# Side-chain requirements for a minibinder against S-ribosylhomocysteine lyase

This site on S-ribosylhomocysteine lyase asks a binder to cover a nonpolar patch while accommodating the charges around it. A glycine, a methionine and a tryptophan form a helical surface suited to close packing, bordered by arginines, acidic residues and polar loops. The variants below test how an 89-residue minibinder meets both demands.

Target sequence: MEKIASFTIDHLRLEPGVYVSRVDKDPATGAAVTTFDLRMCAPNREPVMNTAELHTIEHLGATFLRNDPEWASRVVYFGPMGCRTGNYLLLFGEYGSHDVIGLVTRMFEFIRDFEGEVPGAKPDECGNYLDQNLGMARWHARRYLESTLRRMDEAHMSYPARG

Starting binder: MTRDEKEDLFFMSIYLAEYFREKGDKKLAKALVKLAAIFFDKYGLEEYKDAKEKAERELEEYEKKHGSVEVTDEDLEFYAQFYLGELLK

The two are predicted to dock like this:
């Protein structure tokens, strides 16, 4: 069984950032999908986010992305990583990290500043509507903005080489 | 202290408590939840009541399954300085 690309990255050296995880092309049509790794926590070197704040980030992020006048039609998926250190964003098209820094920054500003009821946090709209934590979600968004998105450089857009 | 710095004390305490609970460090996890509650009260962080109560409920559920431990005021002072010391300046 061959290792998938995600398992070949040295997670012990990975910092929070915005990375292109992969670009997939449909061989029948040539349509491309870019998978972005929106890494919010340093893997295995700090705590992970709890399910409640990740779930709130998912609800708010999906809401923002599906309503964005520029990008909504290109959004394929947004959701948390199983390891709880970040989120994946999938977009129709072939892009680099520089192309999406603006979008991702605006999404997390929306999350950081959000007040009121989390969209879709109702029993008929969500499978576990009570598993929410807006306060922690806002705090993690501010942390990602201040430490990473607003201080972005090339080192936080390219996966570290295996050492 | 700025409002952001007060929030950082509160949320960092919860963040670390979740981490140490998952690592099985009962005493440190409990201490950090207690510190979050202290910061909540001290700094009037009423808008984050739901986050505080969720952290306290998760600790309570953990202790039902794994047993509880005693945390002294001396423990709280030590853990606050050791894990949150840079934020307390």
């Amino acid at each position: 069984m061959e290792k998938i690309a995600s398992f070949t990255i040295d997670h012990l050296r990975l910092e929070p950032g915005v990375y292109v995880s992969r670009v997939d092309k449909d061989p029948a049509t040539g349509a491309a999908v870019t998978t972005f790794d929106l890494r919010m926590c340093a893997p295995n070197r700090e705590p992970v986010m709890n399910t409640a704040e990740l779930h709130t980030i998912e609800h708010l992020g999906a809401t923002f992305l599906r309503n964005d006048p520029e990008w909504a039609s290109r959004v394929v998926y947004f959701g948390p990583m199983g390891c709880r250190t970040g989120n994946y964003l999938l977009l129709f098209g072939e892009y680099g990290s520089h192309d999406v820094i603006g979008l991702v920054t605006r999404m997390f500003e929306f999350i950081r500043d959000f007040e009121g009821e989390v969209p879709g946090a109702k029993p008929d709209e969500c499978g576990n509507y009570l598993d929410q934590n807006l306060g922690m979600a806002r705090w993690h968004a501010r942390r990602y903005l201040e430490s990473t998105l607003r201080r972005m450089d090339e080192a936080h857009m390219s996966y570290p080489a295996r050492g | 202290m700025t409002r952001d710095e007060k929030e950082d004390l509160f949320f960092m305490s919860i963040y670390l408590a979740e981490y140490f609970r998952e690592k099985g460090d009962k005493k440190l996890a409990k201490a950090l939840v207690k510190l979050a509650a202290i910061f909540f009260d001290k700094y009037g962080l009423e808008e984050y009541k739901d986050a505080k109560e969720k952290a306290e409920r998760e600790l309570e559920e953990y202790e039902k399954k794994h047993g509880s431990v005693e945390v002294t005021d001396e423990d709280l002072e030590f853990y606050a300085q050791f894990y949150l010391g840079e934020l307390l300046k």

All structures are predictions, and designs are ranked by a computational score, not by experiment. Each variant is a single substitution in the best design so far and is compared with that design. In close-ups, the old side chain is gray, the new one orange and the target's residues blue.

## Phe11 to asparagine

The binder's Phe11, which packs from helix 1 against the target's Gly135, Met136 and Trp139, was replaced by asparagine. The variant had no confident pose, so no new contacts can be assigned, and it ranked far worse. A small polar amide probably leaves the nonpolar patch poorly covered.

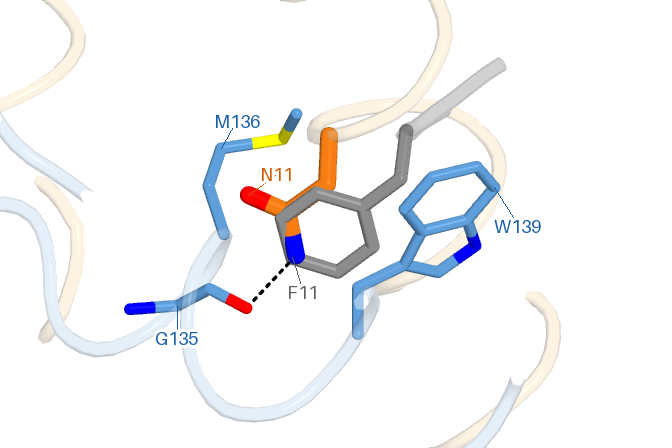
Binder Phe11 and Asn11 with target Gly135, Met136 and Trp139. Here and below, any dashes link polar atoms that lie close in one sampled model; some don't hold up in repeat predictions, and the text doesn't count them.

## Phe11 to methionine

Methionine replaced the same ring over target Gly135, Met136 and Trp139. No reliable pose emerged, and the design ranked far worse. Methionine is nonpolar but flexible, which suggests that the patch needs a particular shape as well as hydrophobicity.

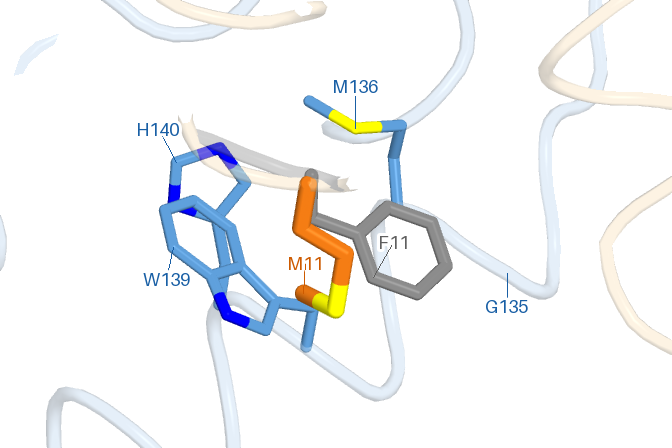
Binder Met11 laid onto the earlier design's pose, with target Gly135, Met136, Trp139 and His140.

## Tyr15 to glutamate

Binder Tyr15, a turn further along helix 1, became glutamate. The tyrosine had packed on the target's Pro47, Trp139 and His140 and hydrogen-bonded to its Glu46, Arg143 and Pro47 backbone. The variant could not be placed confidently and ranked far worse. Glutamate likely gives up the aromatic packing while bringing a negative charge toward target Glu46.

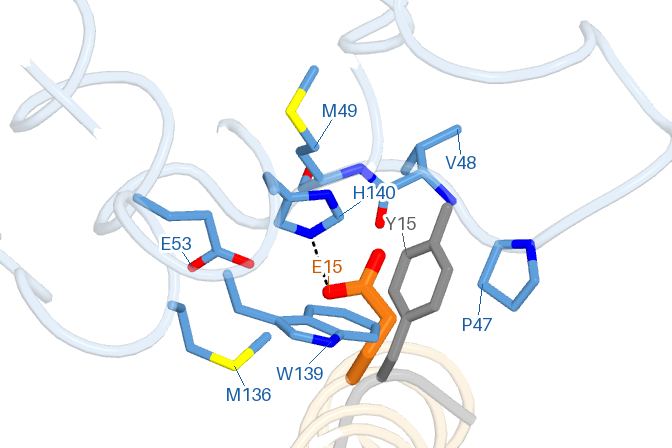
Binder Tyr15 and Glu15 with target Pro47, Val48, Met49, Glu53, Met136, Trp139 and His140.

## Glu7 to threonine

Threonine replaced binder Glu7, a helix 1 residue that only grazed target Trp139 and Arg142. The resulting pose was uncertain, and the design ranked worse. Such slight contacts explain little, although the glutamate may complement the arginine's charge from a distance.

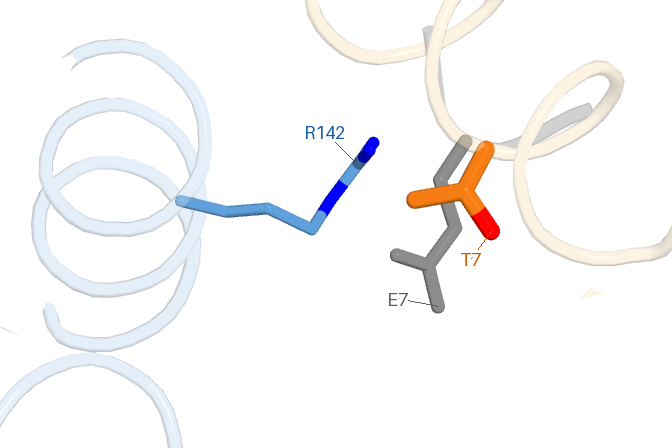
Binder Glu7 and Thr7 with target Arg142.

## Glu47 to glutamine

The binder's Glu47, in a loop and barely touching target Arg138, was changed to glutamine. This variant lacked a confident pose and ranked worse. Glutamine keeps roughly the same size without the charge, so a lost long-range attraction to the arginine is plausible.

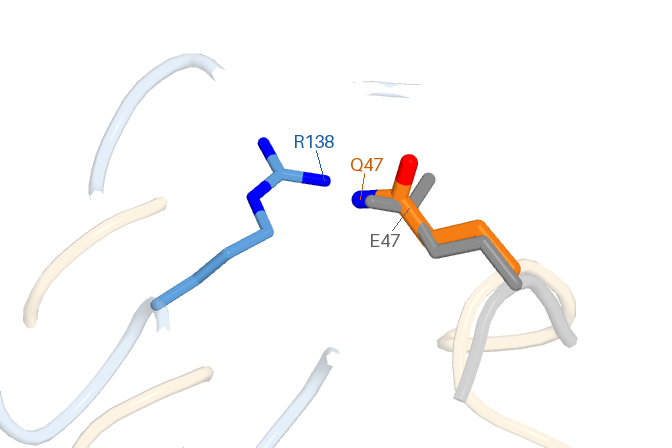
Binder Glu47 and Gln47 with target Arg138.

## Phe11 to leucine

Leucine took the place of binder Phe11 against target Gly135, Met136 and Trp139. Its contacts could not be established, and it ranked far worse. A smaller, branched side chain probably cannot reproduce the ring's broad face.

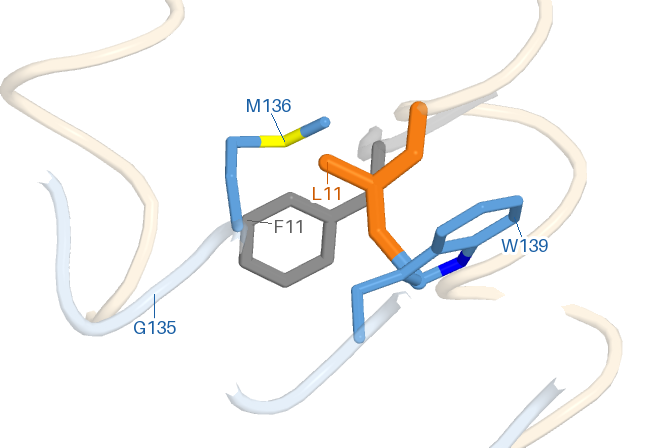
Binder Phe11 and Leu11 with target Gly135, Met136 and Trp139.

## Asp8 to glutamine

Binder Asp8, on helix 1, hydrogen-bonded to target Trp139 and formed a salt bridge with target Arg142. With glutamine there, no confident pose was found and the design ranked far worse. The longer, neutral side chain cannot form the salt bridge and may also misplace the hydrogen bond.

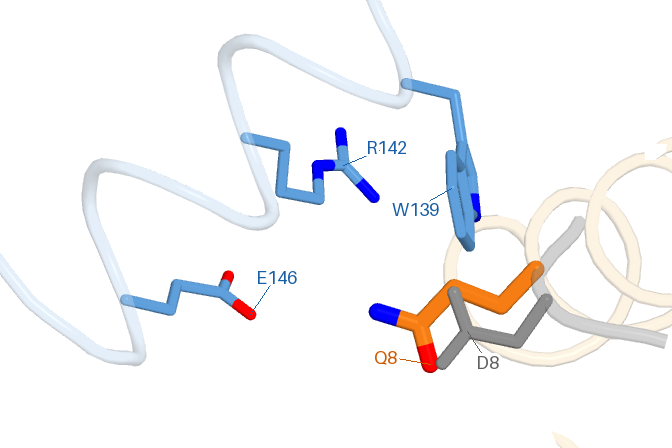
Binder Asp8 and Gln8 with target Trp139, Arg142 and Glu146.

## Asp8 to tyrosine

Substituting tyrosine for binder Asp8 also removed the carboxylate that engaged target Trp139 and Arg142. The prediction gave no dependable contacts, and the variant ranked far worse. Together with the glutamine result, this suggests that neither hydrogen-bonding capacity nor bulk replaces a short acidic group here.

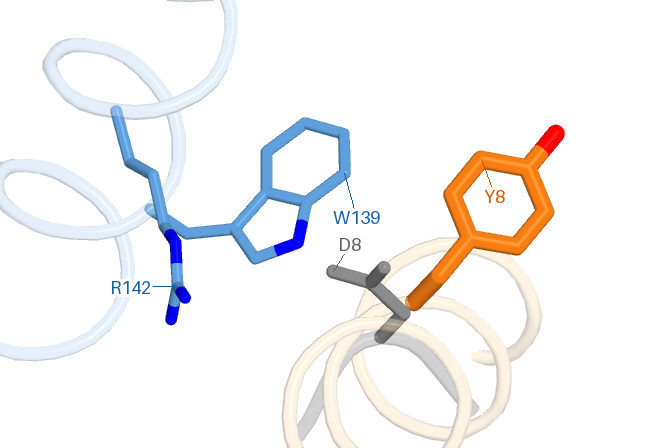
Binder Asp8 and Tyr8 with target Trp139 and Arg142.

## Phe11 to isoleucine

Binder Phe11 was exchanged for isoleucine, removing the ring from target Gly135, Met136 and Trp139. The design had no reliable pose and ranked far worse. Isoleucine carries its bulk near the backbone and probably reaches less of the patch.

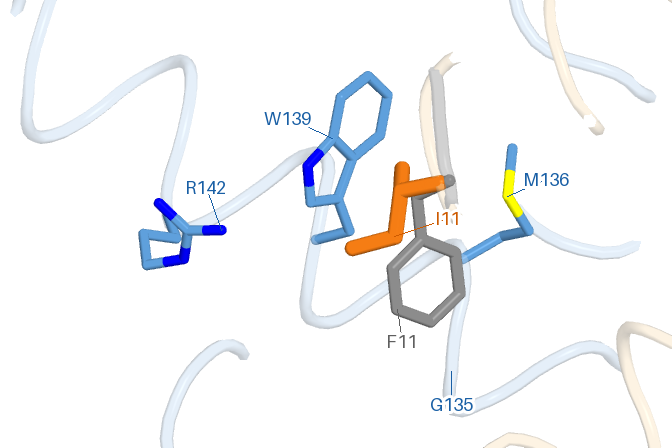
Binder Ile11 laid onto the earlier design's pose, with target Gly135, Met136, Trp139 and Arg142.

## Glu7 to arginine

Arginine reversed the charge of binder Glu7, at the fringe of target Trp139 and Arg142. No confident placement resulted, and the variant ranked far worse. Reversing the charge cost more than removing it with threonine, consistent with repulsion from the target arginine.

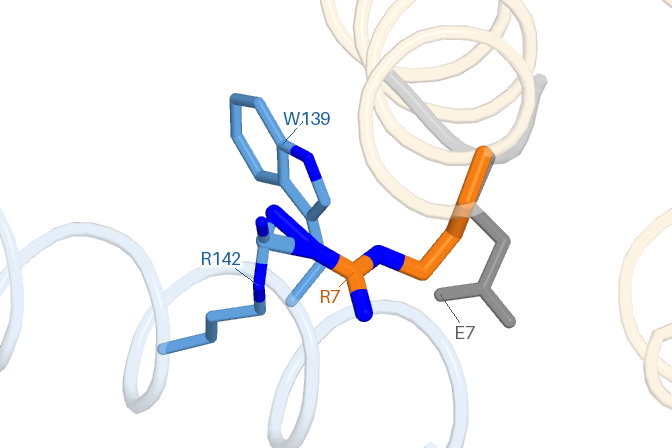
Binder Glu7 and Arg7 with target Trp139 and Arg142.

## Lys54 to glutamate

On binder helix 3, Lys54 was changed to glutamate. The lysine had rested against target Ala52 and Asn133 and made a salt bridge with target Asp131. The new pose was uncertain, and the design ranked worse. The likely cause is that an attractive charge pair became a repulsive one.

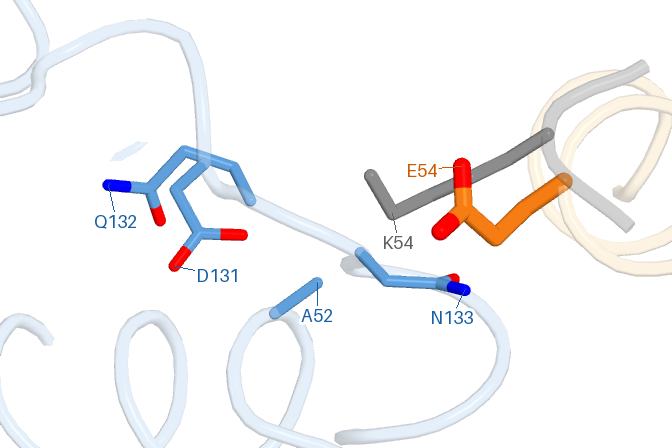
Binder Lys54 and Glu54 with target Ala52, Asp131, Gln132 and Asn133.

## Phe11 to arginine

Arginine was placed where binder Phe11 had covered target Gly135, Met136 and Trp139. It yielded no confident pose and ranked far worse. Although arginine ends in a flat group, burying its charge on a nonpolar surface is probably costly.

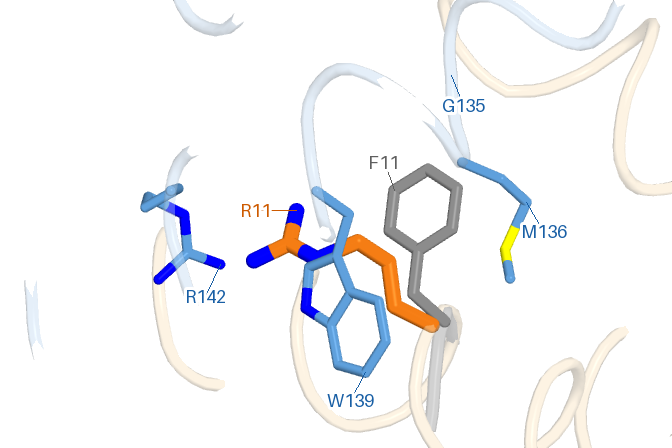
Binder Arg11 laid onto the earlier design's pose, with target Gly135, Met136, Trp139 and Arg142.

## Tyr19 to histidine

Binder Tyr19, which packed from helix 1 onto Pro47 in a target loop, became histidine. The histidine packed on the same proline. The design ranked far better and became the running best. The unchanged contact does not explain this, though a smaller ring may fit more easily beside the loop.

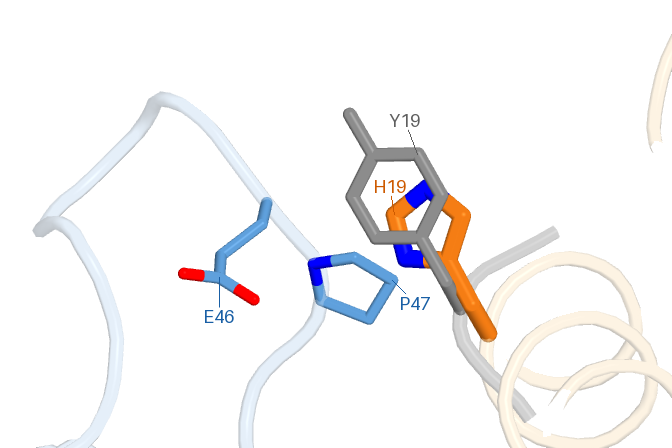
Binder Tyr19 and His19 with target Glu46 and Pro47.

## Ala51 to valine

Valine replaced binder Ala51, a helix 3 residue that scarcely reached target Asn133. The valine packed on target Gly135 and Met136, while binder Tyr15 lost a contact it had with that methionine in the preceding design. The variant ranked better and was carried forward. The added methyl groups probably fill space at the patch that binder Phe11 also covers.

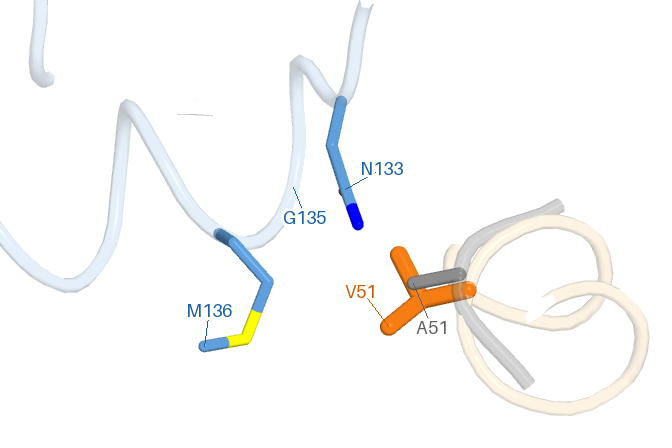
Binder Ala51 and Val51 with target Asn133, Gly135 and Met136.

## Tyr15 to tryptophan

Binder Tyr15 was changed to tryptophan. In the running best, the tyrosine packed on target Pro47, Trp139 and His140 and hydrogen-bonded to the proline's backbone. Tryptophan kept that packing, added target Cys41, Glu46, Met136 and Arg143, and moved the backbone hydrogen bond to target Val48. It ranked about the same, so tyrosine stayed. The site appears to accept either aromatic side chain, and wider contact alone did not raise the rank.

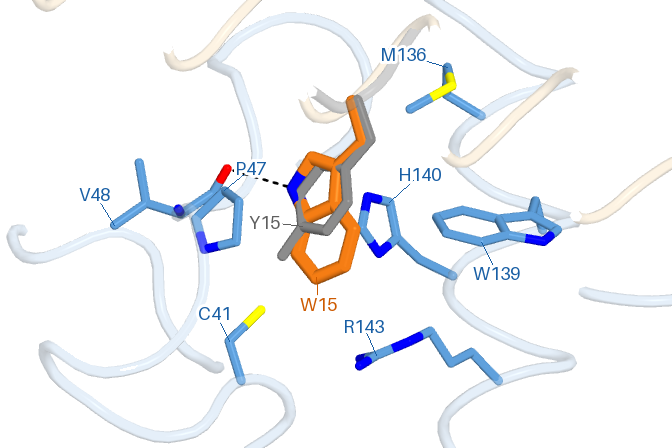
Binder Tyr15 and Trp15 with target Cys41, Pro47, Val48, Met136, Trp139, His140 and Arg143.

## Glu18 to asparagine

Asparagine replaced binder Glu18 on helix 1. The glutamate had packed against and hydrogen-bonded to target Asn50, but lay close to the like charge of target Glu53. Asparagine retained the packing without the hydrogen bond. The design ranked better and became the running best, suggesting that relief of the repulsion outweighed the lost bond.

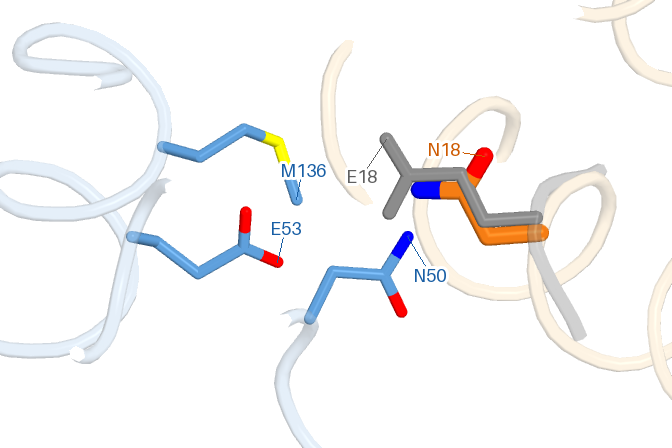
Binder Glu18 and Asn18 with target Asn50, Glu53 and Met136.

## Phe11 to lysine

Binder Phe11, still seated on target Gly135, Met136 and Trp139, was changed to lysine. The variant had no confident pose and ranked far worse. A flexible, charged chain probably suits this patch poorly, even with binder Val51 now sharing the surface.

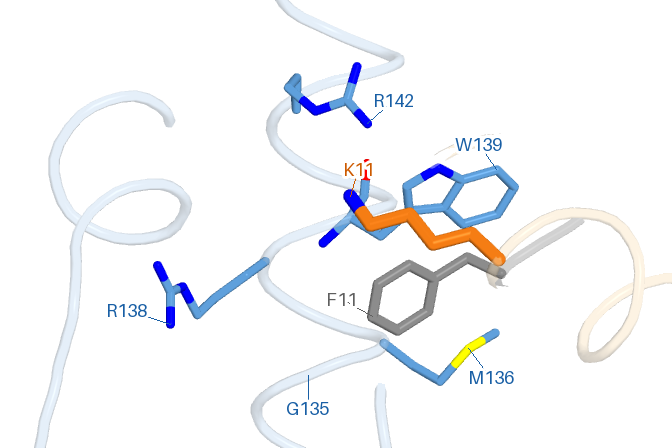
Binder Lys11 laid onto the earlier design's pose, with target Gly135, Met136, Arg138, Trp139 and Arg142.

## The design with His19, Val51 and Asn18

The best design overall combines Tyr19 to histidine, Ala51 to valine and Glu18 to asparagine. It ranked far better than the start, and its interface is confidently predicted.

Final binder: MTRDEKEDLFFMSIYLANHFREKGDKKLAKALVKLAAIFFDKYGLEEYKDVKEKAERELEEYEKKHGSVEVTDEDLEFYAQFYLGELLK

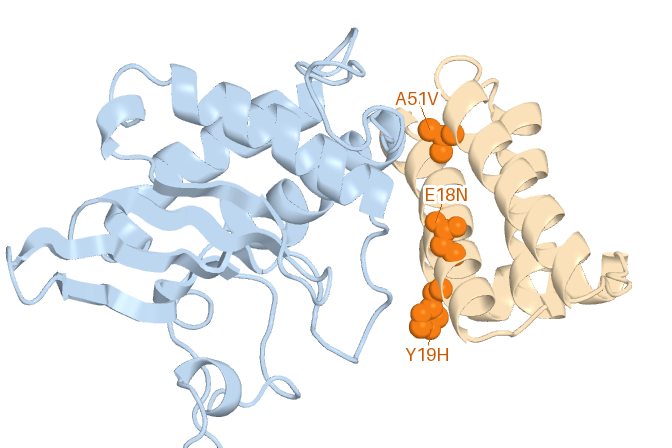
The whole final complex, with the target pale blue, the binder pale orange and side chains that differ from the start as orange spheres.

## What the target wants from a binder

The predictions favor an aromatic center on binder helix 1. Phe11 covers target Gly135, Met136 and Trp139, and every replacement tried, whether nonpolar, polar or charged, ranked far worse, though no other aromatic was tested. Binder position 15 accepts tyrosine or tryptophan against target Pro47, Trp139 and His140, but disfavors glutamate. Valine is preferred to alanine at binder position 51, where it extends the nonpolar packing. Binder Met12 and Ile14 also pack on target Trp139 and Met136, respectively, but were not varied.

Around this center, the rankings favor matched charges. Aspartate suits binder position 8, where it engages target Trp139 and Arg142, and glutamate is preferred at binder positions 7 and 47 despite slight contact. Lysine outranked glutamate at binder position 54, although its salt bridge does not appear in the final interface. That interface pairs binder Asp4 with target Arg142 and binder Glu22 with target Arg84, and neither pair was tested by substitution.

Beside the target's loops, the predictions favor neutral asparagine at binder position 18 and histidine over tyrosine at 19. They disfavor losing the central rings, removing or reversing the negative charge facing target Arg142, and placing acidic side chains near target Glu53 or Asp131.